Interviewer: What is the target?

Designer: An isochorismatase-like domain-containing protein from Bacteroidota, possibly just one domain of it. The binder is a 63-residue minibinder.

Interviewer: The target's sequence is: MRITKEQLLVIIDPQKDFINPDGAYAKRHSGIRQILECKRKINELLAETPAERLLVIYSDYLPNQFGAGLSMAIPGTSGHQIDIAIQVSHRLIAKTAHSSFSSEEFSSHLEKNNIKELILCGFLAEYCVKQTAIDGLSRGYKVSVLSELTGTGDDVQERKAQALKELQQYPLFSSDHQDFKRSENANSADEV

The binder starts as: MKLTPEQEAVIAKLSPEEQEDFRDLVKSGILTKSMLDFAFEDSDEKEAVENLKAMIAALKKRR

In silico complex, binder last:
Amino acid sequence: MRITKEQLLVIIDPQKDFINPDGAYAKRHSGIRQILECKRKINELLAETPAERLLVIYSDYLPNQFGAGLSMAIPGTSGHQIDIAIQVSHRLIAKTAHSSFSSEEFSSHLEKNNIKELILCGFLAEYCVKQTAIDGLSRGYKVSVLSELTGTGDDVQERKAQALKELQQYPLFSSDHQDFKRSENANSADEV
Amino acid sequence: MKLTPEQEAVIAKLSPEEQEDFRDLVKSGILTKSMLDFAFEDSDEKEAVENLKAMIAALKKRR
């Protein structure tokens, strides 16, 4: 996969509590098969993408941050652990709320590297991915979401569909990164 | 912040102190609409009250 120097692939919340059958999210839903398919595709993407072109955002949440018995991704627990095939060369940045822009480190990384476009995938489509997209768009970034690599519970797929539909209303948003897919298929001419 | 009638009803069941804490957390930006919506998803009224009380207690540590 080809990602330009002004683009960044952002993989959101690939942690056991969101994507593992033994994690907290799976206990609240009737299935996570779509999430597991996203995990498989994300692992393929990790193998194909230079480490400097991607970033893993993960959550550091407080106990009960979302309510009694809704604890997820608490540092020091197994549920907090990354559950995709990352390597030591991959950059990890923590966030504390749904949007990745809750992290000053994330914002600083984008500015330092002159990033103009975010290519989002990960979990959950209607929460962290959607909120990151909205905040990125409001800050003037171009944003695309890799819909086949963006997941939520099998019983709530309509929430993913609605989230992607809502994002279509933003001029700088693209639902399926057309240039990304063309770059994968093309003997590409040089593009800056 | 735009609250649903359901959310308003649950907030009204909190103690006066909890309601003040809720307002402070919203004003400061620590408690966001998406967090509130997540806490109410797939919850009956009793669960939503318990979730909101637990959220308020947890988020106060960030003030």

Where do they meet?

Designer: The binder's third and fourth helices lie against target loops, chiefly Leu62 to Ala68, Thr96 to His98, and Tyr127, with helical residues such as Arg159 alongside. Every structure and outcome here is an in silico prediction, not a measurement.

Interviewer: Take Glu41→Phe. The binder's glutamate hydrogen-bonds to target Tyr127 and forms a salt bridge with Arg159, though it sits near the like-charged Glu126.

Designer: The mutation is predicted to diminish binding sharply, and no reliable pose emerges. Losing both polar contacts probably outweighs any relief from repulsion.

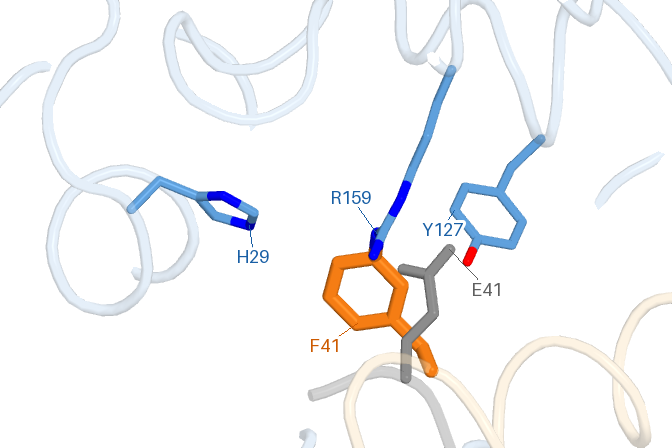
Glu41→Phe near target His29, Tyr127 and Arg159, with the old side chain gray, the new one orange and target residues blue. Here and below, any dashes link polar atoms that lie close in one sampled model; the text counts only contacts that most of the models share.

Interviewer: What about Ala58→Gly, where the binder's methyl group rests against target Asn64?

Designer: It comes out behind in the prediction, with its placement uncertain. Glycine removes that methyl and may loosen the fourth helix.

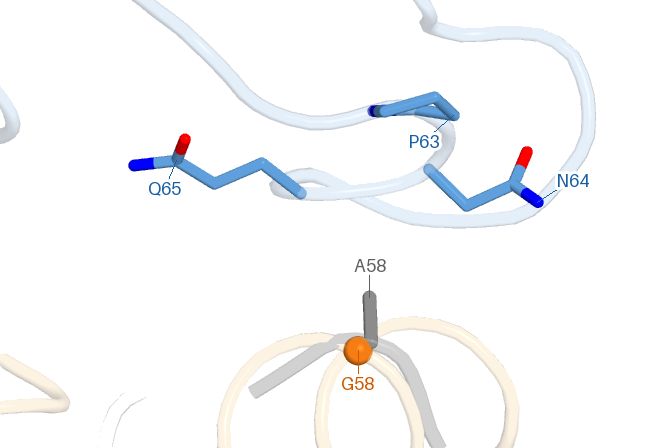
Ala58→Gly beside target Pro63, Asn64 and Gln65.

Interviewer: Binder Met55 leans on target Phe66. How does Met55→Arg fare?

Designer: The modelled interface deteriorates badly, leaving no dependable structure. Arginine has the reach, but its charge may be poorly accommodated there.

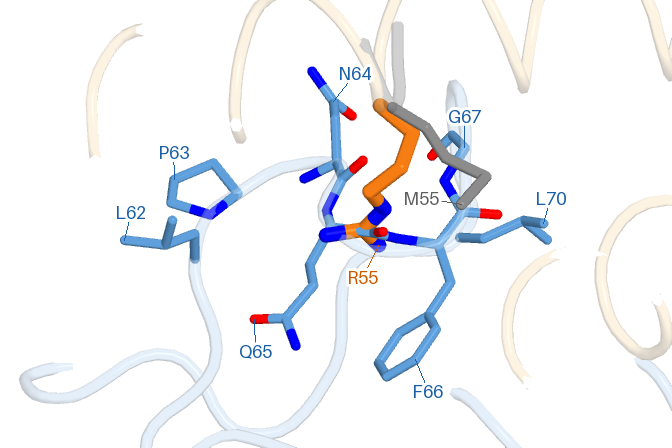
Met55→Arg, overlaid on the incumbent's pose, near target Asn64, Gln65 and Phe66.

Interviewer: And Ser34→Thr? The binder's serine hydrogen-bonds to target His98 and also touches Gln131.

Designer: That mutant is expected to be a weaker binder, and its pose is doubtful. Threonine keeps a hydroxyl, so the trouble may be its extra methyl or its poorer fit to a helix.

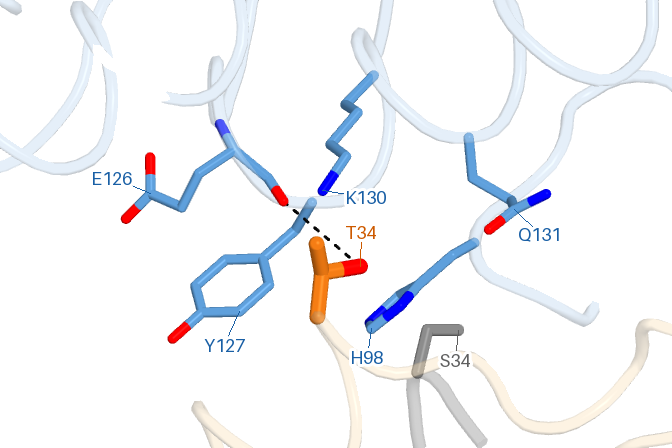
Ser34→Thr near target His98, Tyr127 and Gln131.

Interviewer: Suppose Ser34→His puts a ring against those same two target residues.

Designer: This is predicted to be damaging too, with no clear docking. Both replacements are larger than serine, which suggests limited room.

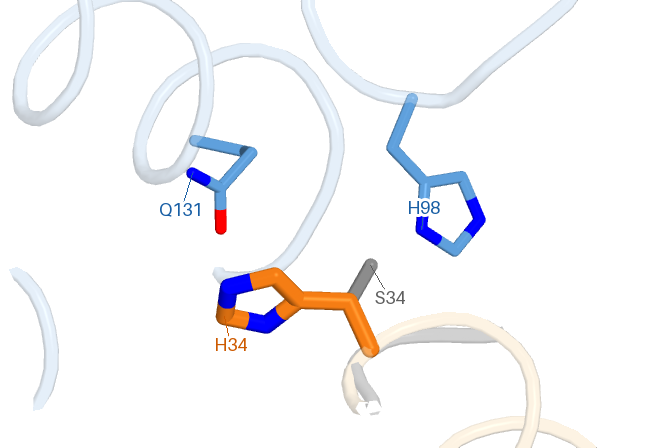
Ser34→His beside target His98 and Gln131.

Interviewer: Glu41→Arg reverses the binder's charge where it meets target Tyr127 and Arg159. What happens?

Designer: It falls far behind in the prediction and finds no convincing pose. Arginine might complement target Glu126, but would likely repel Arg159. Like phenylalanine, it also replaces the carboxylate with something bulkier.

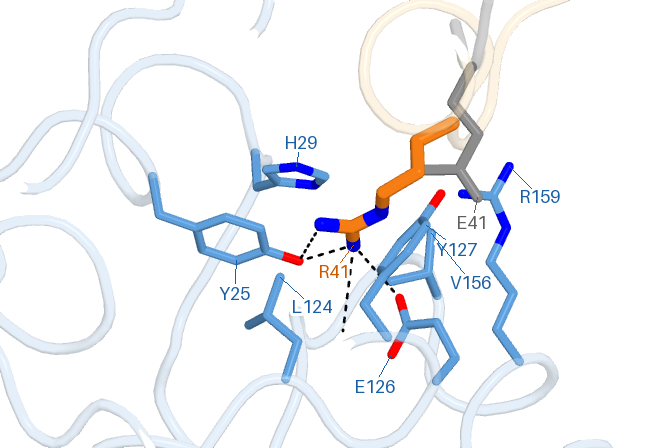
Glu41→Arg near target Glu126, Tyr127 and Arg159.

Interviewer: Binder Phe38 nestles among target Phe66, His98 and Tyr127. What does Phe38→Gly do?

Designer: Predicted binding drops steeply, and the arrangement becomes unreliable. Removing the ring presumably leaves a hole in that aromatic cluster and makes the helix more flexible.

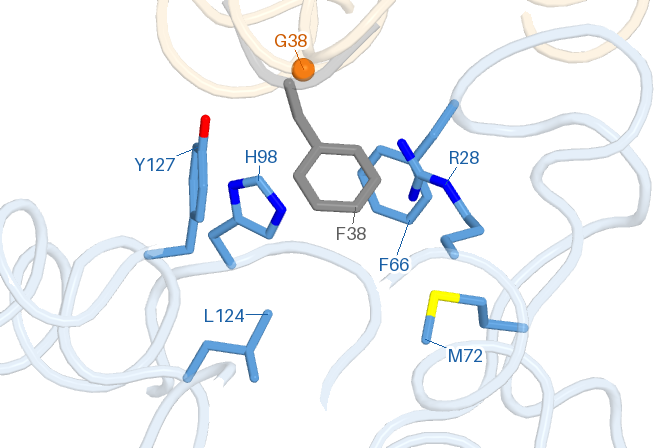
Phe38→Gly, overlaid on the incumbent's pose, among target Phe66, His98 and Tyr127.

Interviewer: How about Met35→Gln? This binder methionine lies against target Gln65 and Phe66.

Designer: A much weaker binder is expected, with no trustworthy pose. The side chains are similar in length, so the likely problem is a polar amide where a greasy thioether covers the ring.

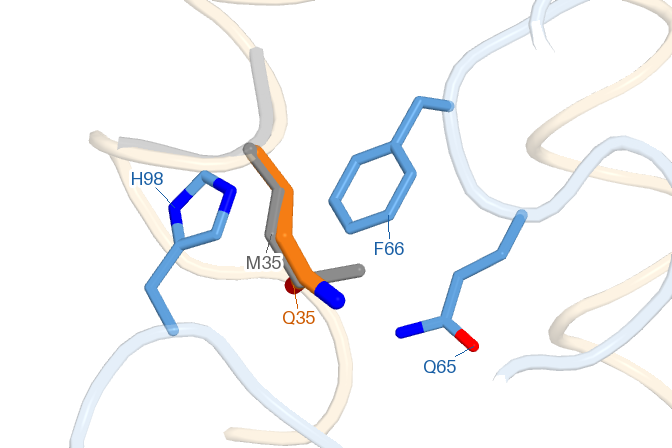
Met35→Gln, overlaid on the incumbent's pose, near target Gln65, Phe66 and His98.

Interviewer: Ala58→Ser adds a hydroxyl to the binder's contact with target Asn64. What is the result?

Designer: The modelled interface improves, and this becomes the incumbent. Serine still touches Asn64 and adds a hydrogen bond to the backbone of target Pro63. That plausibly explains the gain, even though binder Arg62 loses its bond to the backbone of target Thr96.

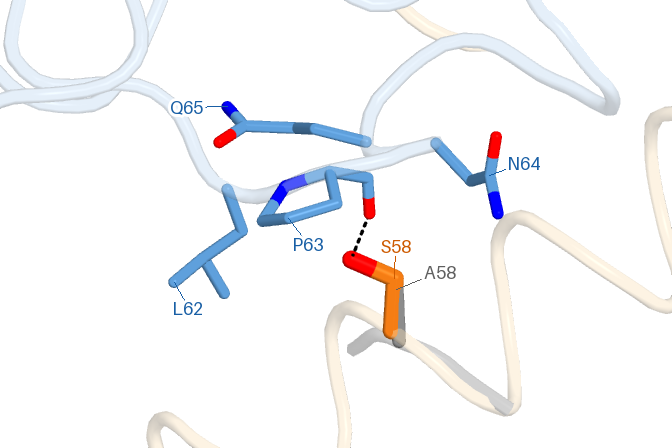
Ala58→Ser beside target Leu62, Pro63 and Asn64.

Interviewer: In this incumbent, Met55 only grazes the target from Asn64 to Gly67. What of Met55→Asn?

Designer: It is predicted to be very damaging, and the pose is unresolved. Such light contact hardly explains that. Since arginine also fares badly, a nonpolar side chain may be needed here, perhaps to support the binder's own fold.

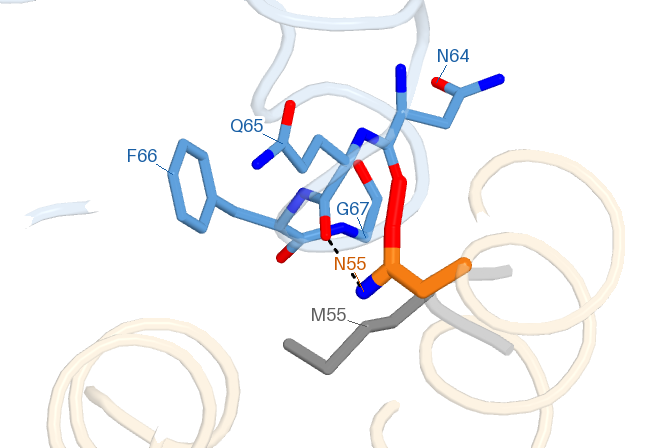
Met55→Asn near target Asn64, Gln65, Phe66 and Gly67.

Interviewer: Binder Ala48 has no consistent contact with the target. Does Ala48→Leu matter?

Designer: It is predicted to boost binding and joins Ser58 in the incumbent. Leucine makes no lasting contact either. Elsewhere, binder Asp42 gains a hydrogen bond to target His29, and binder Asn51 settles against target Ala68. Binder Glu41, meanwhile, loses its packing on target Tyr127 and its salt bridge to Arg159. The effect seems indirect, perhaps a shift in how the helices sit.

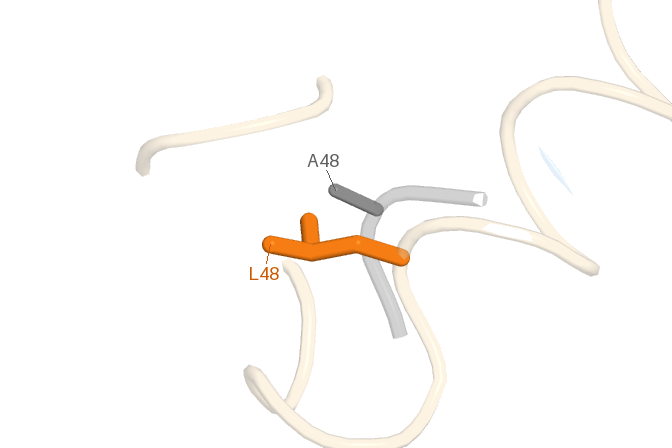
Ala48→Leu, with no target residue close enough to be drawn.

Interviewer: Binder Phe38 now touches target Met72 as well as Phe66, His98 and Tyr127. How does Phe38→Leu compare?

Designer: It comes out behind the incumbent in the prediction. Leucine keeps the three aromatic neighbours but misses Met72. Binder Asp42 loses its bonds to target His29 and Arg159, while binder Glu41 regains its salt bridge, and binder Met35 trades target Gln65 for Ala97. The smaller side chain probably fills the space less well.

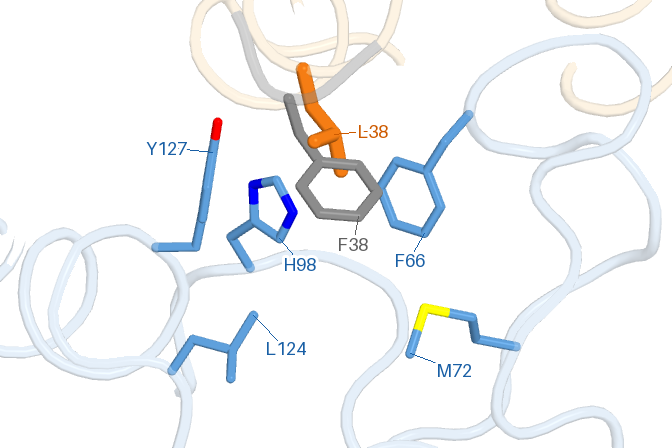
Phe38→Leu among target Phe66, Met72, His98 and Tyr127.

Interviewer: Consider Ala39→Asp, where the binder just brushes target Phe66 and Leu70.

Designer: The modelled interface deteriorates severely, with no settled pose. A carboxylate beside those nonpolar residues would probably shed water without compensation, and aspartate is a poor helix former.

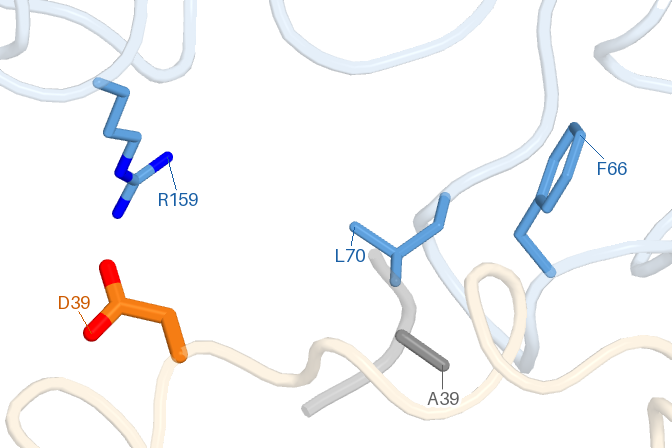
Ala39→Asp, overlaid on the incumbent's pose, near target Phe66, Leu70 and Arg159.

Interviewer: And Ser58→Val? The binder's serine touches target Asn64 and bonds to the Pro63 backbone.

Designer: That is predicted to diminish binding greatly. Valine contacts target Leu62 and Asn64 but cannot make the hydrogen bond. Binder Ala54 loses touch with target Gly67, although binder Arg62 recovers its bond to target Thr96. Alanine also lacks the hydroxyl, so valine's branched bulk probably adds to the cost.

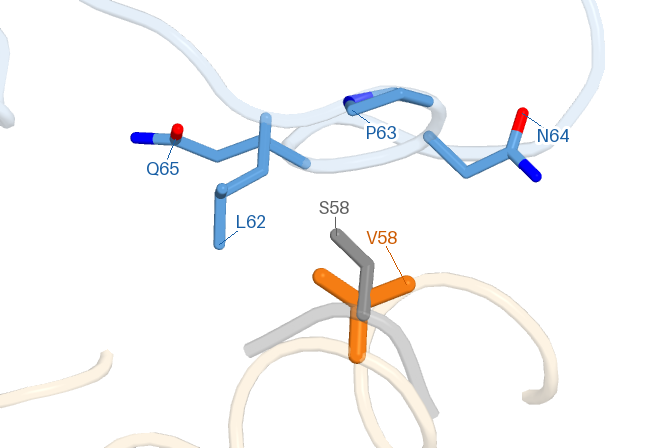
Ser58→Val beside target Leu62, Pro63 and Asn64.

Interviewer: Binder Asp42 hydrogen-bonds to target His29 and pairs with Arg159. What does Asp42→Glu change?

Designer: The mutant is expected to be a much stronger binder and takes over as incumbent, keeping Leu48 and Ser58. Glutamate retains both contacts, adds a salt bridge to target Arg28 and rests on Leu70. The backbone of binder Glu41 also gains a hydrogen bond to target Arg159. The extra methylene apparently lets one carboxylate reach both arginines.

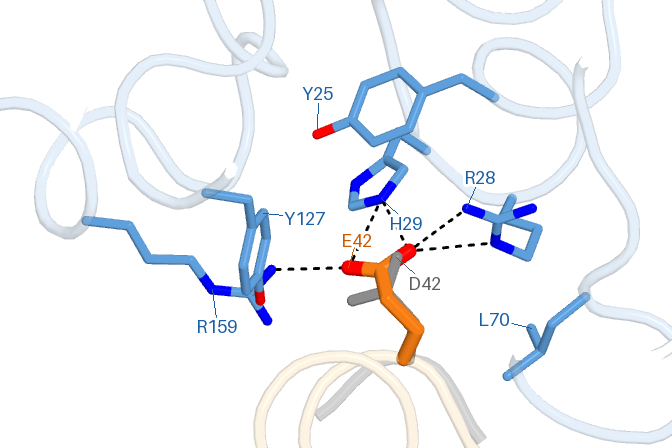
Asp42→Glu near target Arg28, His29, Leu70 and Arg159.

Interviewer: What about Phe38→Glu, at the binder's contact with target Phe66, Met72, His98 and Tyr127?

Designer: It trails far behind in the prediction, and its position cannot be trusted. It likely sacrifices the ring's packing while burying a charge.

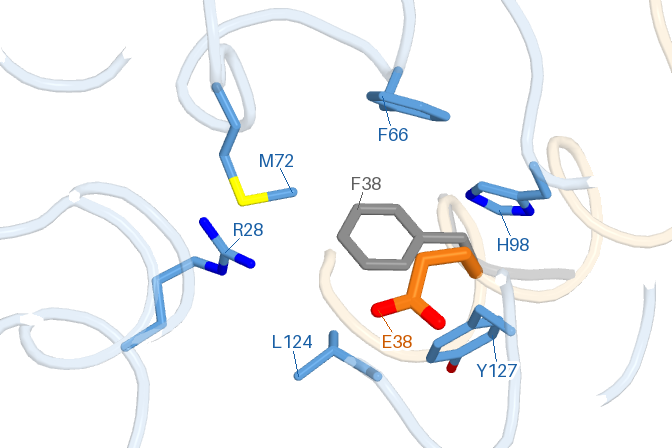
Phe38→Glu, overlaid on the incumbent's pose, among target Phe66, Met72, His98 and Tyr127.

Interviewer: Which design is best overall?

Designer: The one carrying Asp42→Glu, Ala48→Leu and Ala58→Ser. It has a confidently modelled interface and is predicted to bind far better than the start. Its sequence is: MKLTPEQEAVIAKLSPEEQEDFRDLVKSGILTKSMLDFAFEESDEKELVENLKAMIASLKKRR

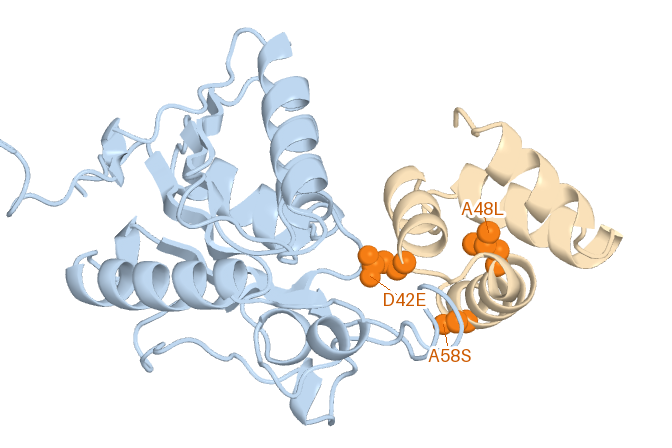
The final complex, with the target pale blue, the binder pale orange and the side chains that differ from the start as orange spheres.

Interviewer: So what does this target want from a binder?

Designer: The predictions favor a nonpolar centre around target Phe66, supplied by the binder's aromatic Phe38 and its Met35 and Met55. Beside that, they favor acidic binder residues: Glu41 bonding to target Tyr127, and Glu42 reaching target Arg28, His29 and Arg159. Small hydroxyls suit binder positions 34 and 58, facing target His98 and the Pro63 backbone respectively, and Leu48 seems to help indirectly.

Binder Asn51, Ala54, Leu59 and Arg62 also contact the target's loops, but no mutant tests them. In the binder, the predictions argue against shrinking Phe38, putting polar or charged groups at 35, 38, 39 or 55, replacing Glu41 with a bulky or positive residue, enlarging either serine, or using glycine at 58.